Engineer: How does a minibinder grip a site made mostly of strands, where backbone groups need hydrogen-bond partners and hydrophobic side chains lie among charged ones? The target is a DUF2914 domain-containing protein from the Terrabacteria group.

Target sequence: MSGVVTAQESGMRVAMDVLATAVENRQPVEATAPIQSGVGELFYFTEVHGGPGSIQHVWIWQGRTMATVPLEVRSSRFRTWSSKRIQPDWTGQWRVEARTADGKVLSFKEFVVE

Starting binder: QLTPREEAWIRRVLAAARAVGPSAGDLLPGGFPDDDDDDDDELLTLRVYFDPATRTFYYTVSRERR

This is the structural model for those sequences.
């Protein structure tokens, strides 16, 4: 096999991701599906390998981008997160993605708010 | 006091929120929570809001030291 290593040069990956209801002592508290509409905030916690570089978290509700969060990855193994306040009337299908700056999806969590 | 890197990051967060619109105003992005790379044990908390009366985004930032 002959390989072009262009993906390796931009080769950040998400080694672990957690949809959480809180971050306590710098650790995510894993959310339990289904998510209730009164939850308030949800957190997407990602451990990124292959930095330094930039990623973004993209929060999506029913196919609509609700927030885009640029995040810096400061080292070759770096943990970062974002949270989104979920208004009570934003029920239904959600998805939060970790993407490279140029839009490649590295990881995601799908969830339903009831 | 914010560093130039932190200021640049906050500007990018706000620019991304403006590009999305008012739904982005209920966003609480995480700071830089990875202590493995931080030798002073500080936590930066950034909160971004949308003010419907002025139709502008604003933010607060706090930093705690141990």
């Amino acid at each position: 096999m002959s390989g072009v290593v262009t993906a390796q040069e931009s080769g950040m990956r998400v080694a672990m991701d957690v949809l959480a209801t809180a971050v306590e002592n710098r650790q995510p508290v894993e959310a339990t599906a289904p998510i209730q509409s009164g939850v308030g905030e949800l957190f997407y916690f990602t451990e990124v390998h292959g930095g330094p570089g930039s990623i973004q978290h993209v929060w999506i509700w029913q196919g609509r981008t609700m927030a885009t969060v640029p995040l810096e990855v400061r080292s070759s193994r770096f943990r970062t997160w974002s949270s989104k306040r979920i208004q009570p009337d934003w029920t239904g299908q959600w998805r939060v993605e970790a993407r490279t700056a140029d839009g490649k999806v590295l990881s995601f969590k799908e969830f339903v708010v009831e | 006091q914010l560093t130039p890197r932190e200021e640049a990051w906050i500007r990018r967060v706000l620019a991304a929120a403006r590009a999305v619109g008012p739904s982005a105003g209920d966003l609480l992005p995480g700071g830089f929570p990875d202590d493995d790379d931080d030798d002073d044990d500080e936590l930066l908390t950034l909160r971004v809001y949308f003010d419907p009366a002025t139709r502008t985004f604003y933010y607060t930032v706090s930093r705690e030291r141990r």

Analyst: The binder lays its first strand along the target's Trp81 to Arg85, and its helix over the target's Thr65 to Glu72. The structures, and every verdict on whether a replacement helps, hurts or leaves binding alone, are computed rather than measured. Each variant is built from and compared with the reference, the best design so far.

Engineer: What does serine in place of Gly30 do?

Analyst: It is predicted to bind better and becomes the reference. This first-strand position keeps its backbone pairing with the target's Trp81, but now also rests against that residue and makes a backbone hydrogen bond to Thr80. The binder's Phe32 and Arg66 gain contact with the target's Arg79 and Arg26, respectively. Replacing flexible glycine plausibly steadies the strand.

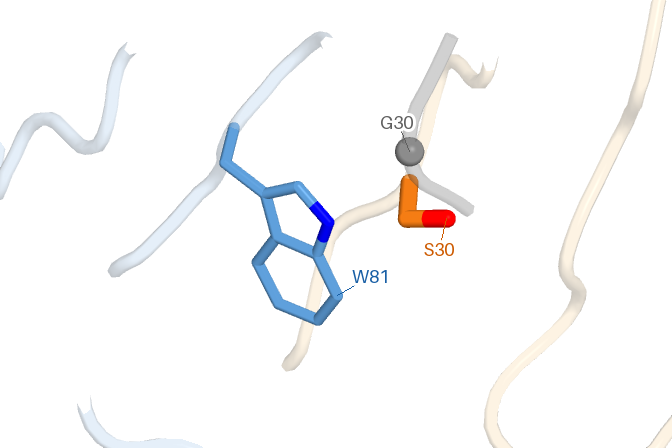
Serine in place of Gly30 beside the target's Trp81, with the old residue gray, the new orange and the target blue. These views use one predicted model apiece and draw its polar contacts as dashes; the text counts only contacts that most of the models share.

Engineer: And glycine in place of Pro33, further along that strand?

Analyst: Computed binding holds level. Proline lies against the target's Phe78, which glycine only grazes, and the binder's Val13 and Leu27 lose contact with the target's Pro70 and Ala67. These contacts seem dispensable, though the reference keeps proline.

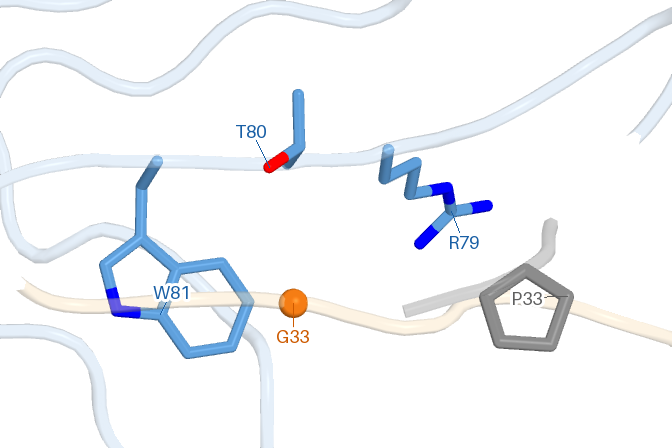
Glycine in place of Pro33 near the target's Arg79, Thr80 and Trp81, with the old binder overlaid on the new pose.

Engineer: What about valine in place of Asp34, in the following loop?

Analyst: Predicted affinity is about the same. Valine gives up salt bridges to the target's Arg77 and Arg79, but still touches both, pairs with Arg77's backbone and removes a negative charge near the target's Glu47. Losses and gains may cancel.

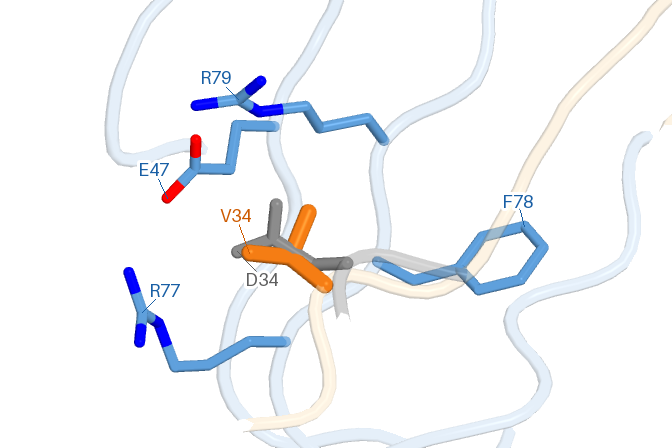
Valine in place of Asp34, with the target's Glu47, Arg77, Phe78 and Arg79.

Engineer: Threonine in place of Ser30?

Analyst: It matches the reference in silico, so serine stays. Threonine preserves the bonds to the target's Thr80 and Trp81 and the packing against Trp81, suggesting room for its extra methyl group.

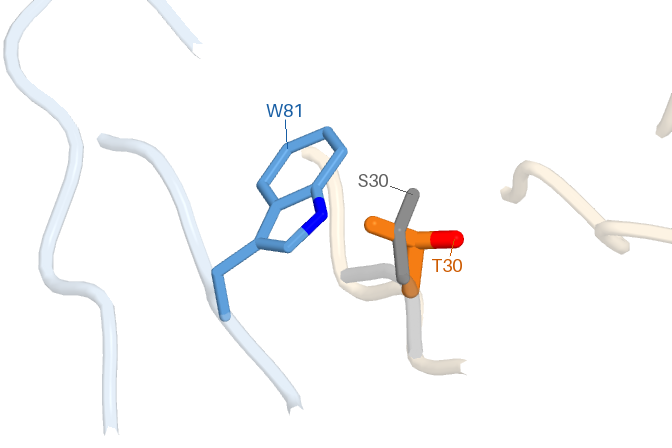
Threonine in place of Ser30, beside the target's Trp81.

Engineer: How does glutamine in place of Pro33 fare?

Analyst: By the model, it is about as likely to bind. Glutamine retains contact with the target's Phe78 and also reaches Ser75, so proline's ring appears unnecessary here.

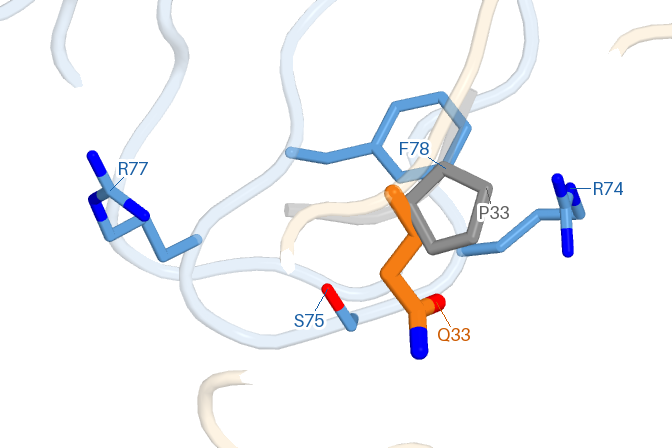
Glutamine in place of Pro33, near the target's Ser75 and Phe78.

Engineer: Suppose that glutamine comes with asparagine in place of Arg12 and aspartate in place of Glu64.

Analyst: Computed binding is again steady. Glutamine repeats its contacts, and on the helix asparagine meets the target's Pro70 as arginine does. On the third strand, either acid merely brushes the target's Arg26.

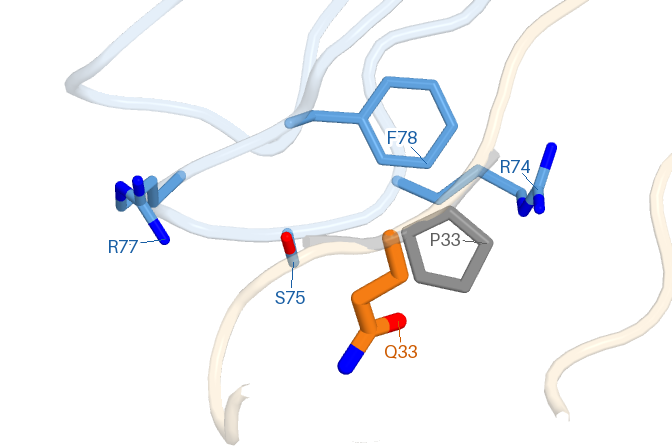
Glutamine in place of Pro33 in the combined variant, near the target's Ser75 and Phe78.

Engineer: What happens with glycine in place of Ala16, in the helix?

Analyst: Predicted affinity falls, so alanine stays. Its methyl group nestles against the target's Thr68 and Pro70, whereas glycine scarcely reaches Thr68. The likely costs are lost packing and a less stable helix.

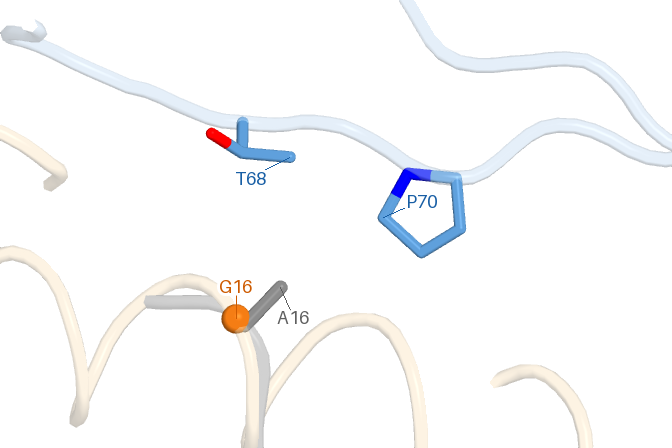
Glycine in place of Ala16, opposite the target's Thr68 and Pro70.

Engineer: Histidine in place of Phe32, on the first strand?

Analyst: It is predicted to bind about equally well. The smaller, more polar ring still meets the target's Arg79 and Trp81, but contact with Arg26 and Phe45 goes, as does backbone pairing with Arg79. The contacts don't explain why this is tolerated.

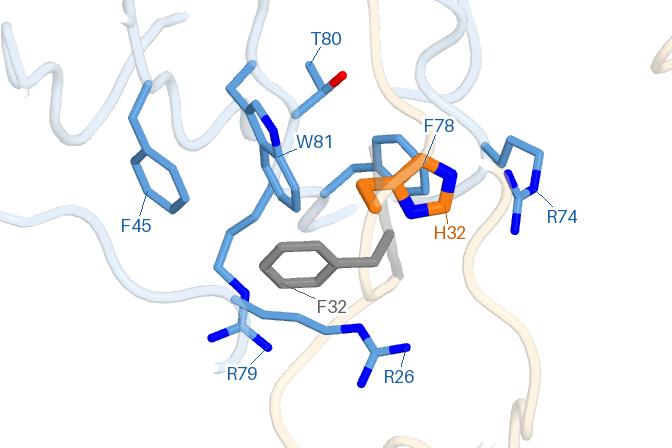
Histidine in place of Phe32, among the target's Arg26, Phe45, Arg79 and Trp81.

Engineer: And methionine in place of Leu28, on the same strand?

Analyst: Predicted affinity stays put. Methionine reaches the target's Phe43 while keeping leucine's backbone bonds to Ser83, which may matter more than the side chain.

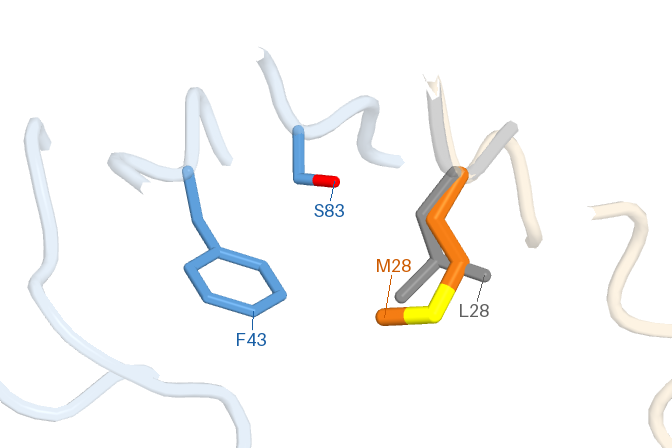
Methionine in place of Leu28, with the target's Phe43 and Ser83.

Engineer: What about aspartate in place of Leu27, with tryptophan in place of both Pro29 and Arg66?

Analyst: This variant ties with the reference in silico and is not kept. On the first strand, position 27 trades hydrophobic contact with the target's Ala67 and Val69 for a salt bridge to Arg85. Position 29 leaves the target's Val69 and hydrogen-bonds to Glu41 and Ser83. At the binder's end, tryptophan removes a positive charge beside the target's Arg26, bonds to it through the backbone and touches Val23. Opposing effects could be hidden here.

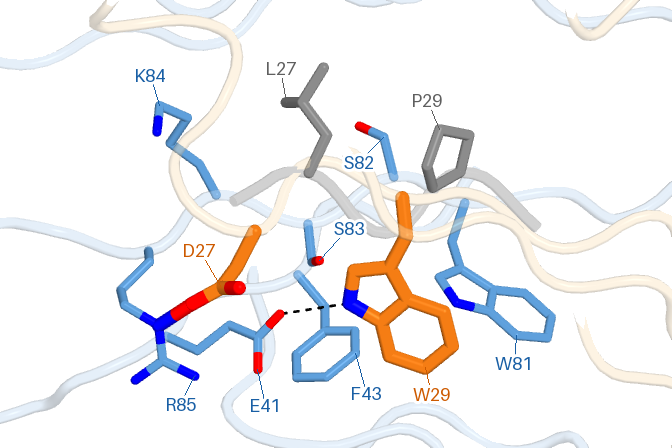
Tryptophan in place of Pro29 and aspartate in place of Leu27, near the target's Glu41, Ser83 and Arg85.

Engineer: What about isoleucine in place of Leu27, alanine in place of Pro29 and glutamate in place of Leu43?

Analyst: Computed binding goes up, and all three join Ser30 in the reference. Isoleucine keeps the target's Val69 and exchanges Ala67 for Lys84, while alanine largely gives up proline's contact with Val69. On the second strand, glutamate lies against the target's Trp81 as leucine does, and adds a salt bridge to the target's Arg26. That charge pairing is an appealing explanation, but no variant isolates it.

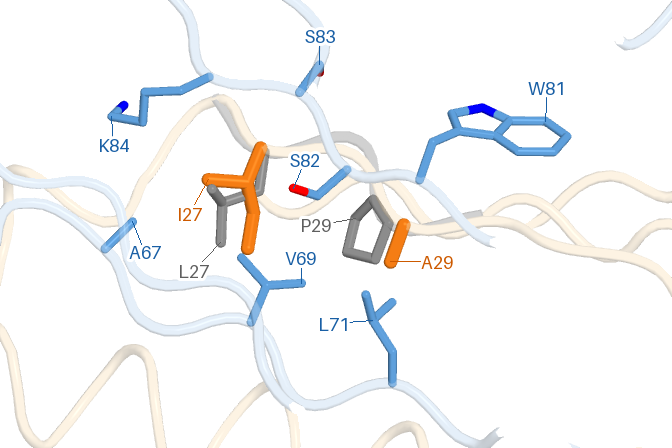
Isoleucine in place of Leu27 and alanine in place of Pro29, near the target's Ala67, Val69 and Lys84.

Engineer: Asparagine in place of Leu28?

Analyst: The model finds it about as likely to bind as the new reference. The backbone bonds to the target's Ser83 persist, and asparagine adds hydrogen bonds to Glu41 and Serine83's neighbourhood contact at Trp81, as well as a further bond to Ser83. These may only repay the cost of taking a polar group out of water.

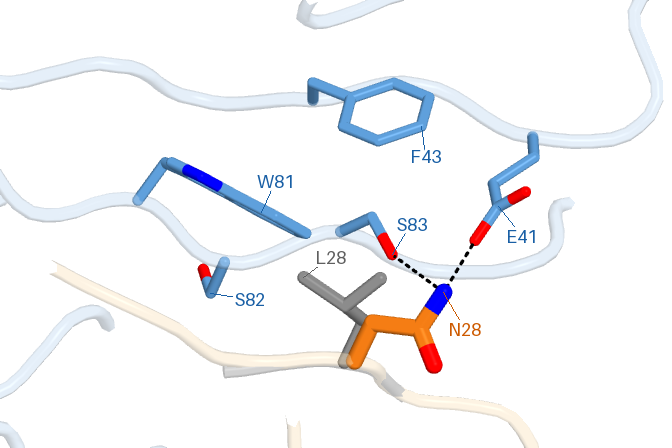
Asparagine in place of Leu28, with the target's Glu41, Trp81 and Ser83.

Engineer: How about glutamate in place of Ala29, histidine in place of Ser30 and asparagine in place of Asp34?

Analyst: The combination underperforms in silico and is dropped. Glutamate hydrogen-bonds to the target's Thr80 but brings charge against the hydrophobic Val69 and Leu71, which alanine hardly reaches. Histidine keeps serine's contacts. Asparagine swaps the salt bridges to the target's Arg77 and Arg79 for hydrogen bonds to Glu47 and Arg79. Since valine is tolerated at 34, glutamate's charge or histidine's bulk is more suspect, though neither is isolated.

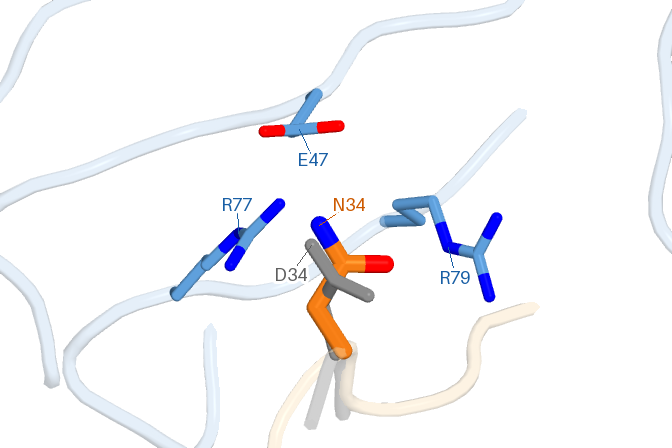
Asparagine in place of Asp34, with the target's Glu47, Arg77 and Arg79.

Engineer: Alanine in place of Arg5, early in the helix?

Analyst: Predicted affinity is essentially unchanged. The salt bridge to the target's Glu72 disappears and alanine finds no lasting partner, so that bridge probably contributes little.

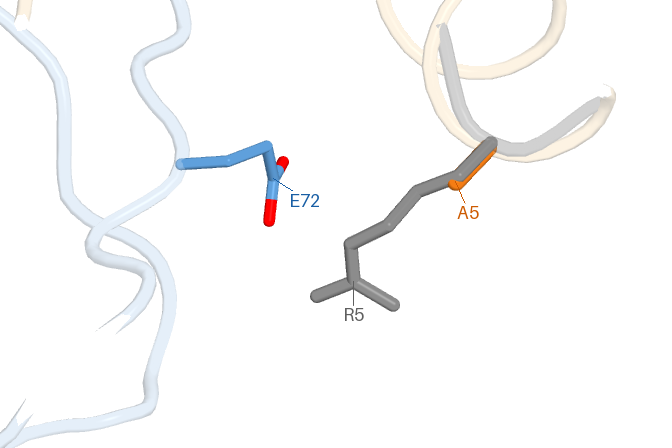
Alanine in place of Arg5, near the target's Glu72.

Engineer: And histidine in place of Asp34?

Analyst: It performs like the reference in silico. Histidine keeps the backbone pairing with the target's Arg77 and lies against Glu47, Arg77 and Arg79. As with valine, relief from repulsion may offset the lost salt bridges.

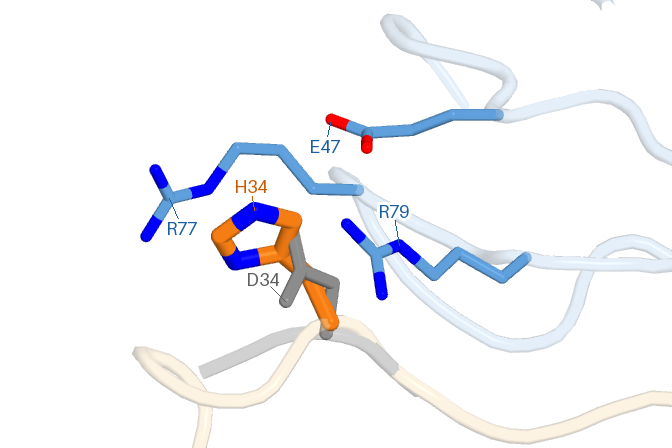
Histidine in place of Asp34, among the target's Glu47, Arg77 and Arg79.

Engineer: What comes of tyrosine in place of Arg5, leucine in place of Phe32 and glutamate in place of Asp36?

Analyst: Computed binding stays about level, and the reference stands. Tyrosine turns the salt bridge with the target's Glu72 into a hydrogen bond and touches Arg74. Leucine reproduces phenylalanine's contacts with the target's Arg26, Arg79 and Trp81, suggesting that aromaticity is optional. Neither acid at loop position 36 appreciably engages the target.

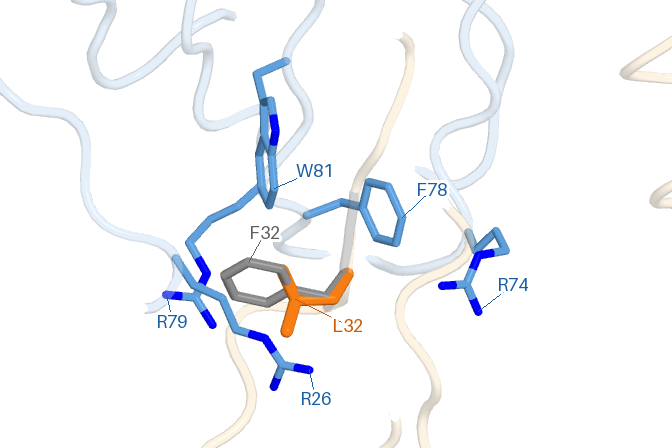
Leucine in place of Phe32, with the target's Arg26, Arg79 and Trp81.

Engineer: Which design is best overall?

Analyst: The one carrying Ile27, Ala29, Ser30 and Glu43. It is predicted to bind far better than the start, with a confidently modelled interface.

Final binder: QLTPREEAWIRRVLAAARAVGPSAGDILASGFPDDDDDDDDEELTLRVYFDPATRTFYYTVSRERR

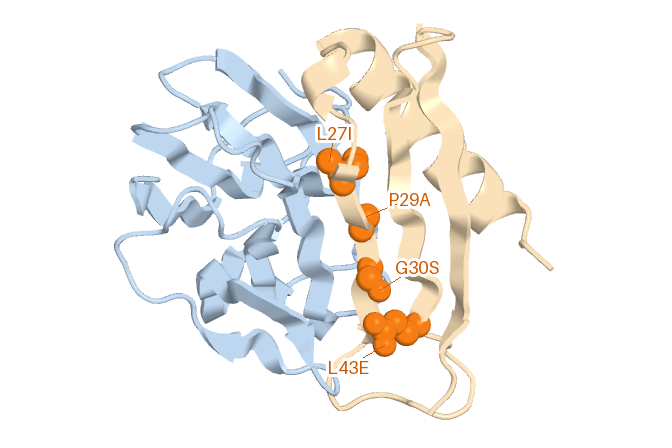
The final complex, with the target pale blue, the binder pale orange and side chains that differ from the start as orange spheres.

Engineer: So what does this target want from a binder?

Analyst: The predictions favor backbone pairing from binder positions 26, 28, 30, 32 and 34 to the target's strand from Arg85 back to Arg77, with serine or threonine rather than glycine at 30. Side chains at 28 and 32 to 34 can vary, and extra contacts there bring no evident gain. On the helix, Trp9, Val13, Ala16 and Val20 cover the target's Thr65 to Glu72, and glycine at 16 is disfavored.

They also favor, as a set, hydrophobic isoleucine at 27, small alanine at 29 and an acid at 43 facing the target's Arg26. They argue against combining glutamate at 29, beside the target's hydrophobic patch, with histidine at 30 and asparagine at 34.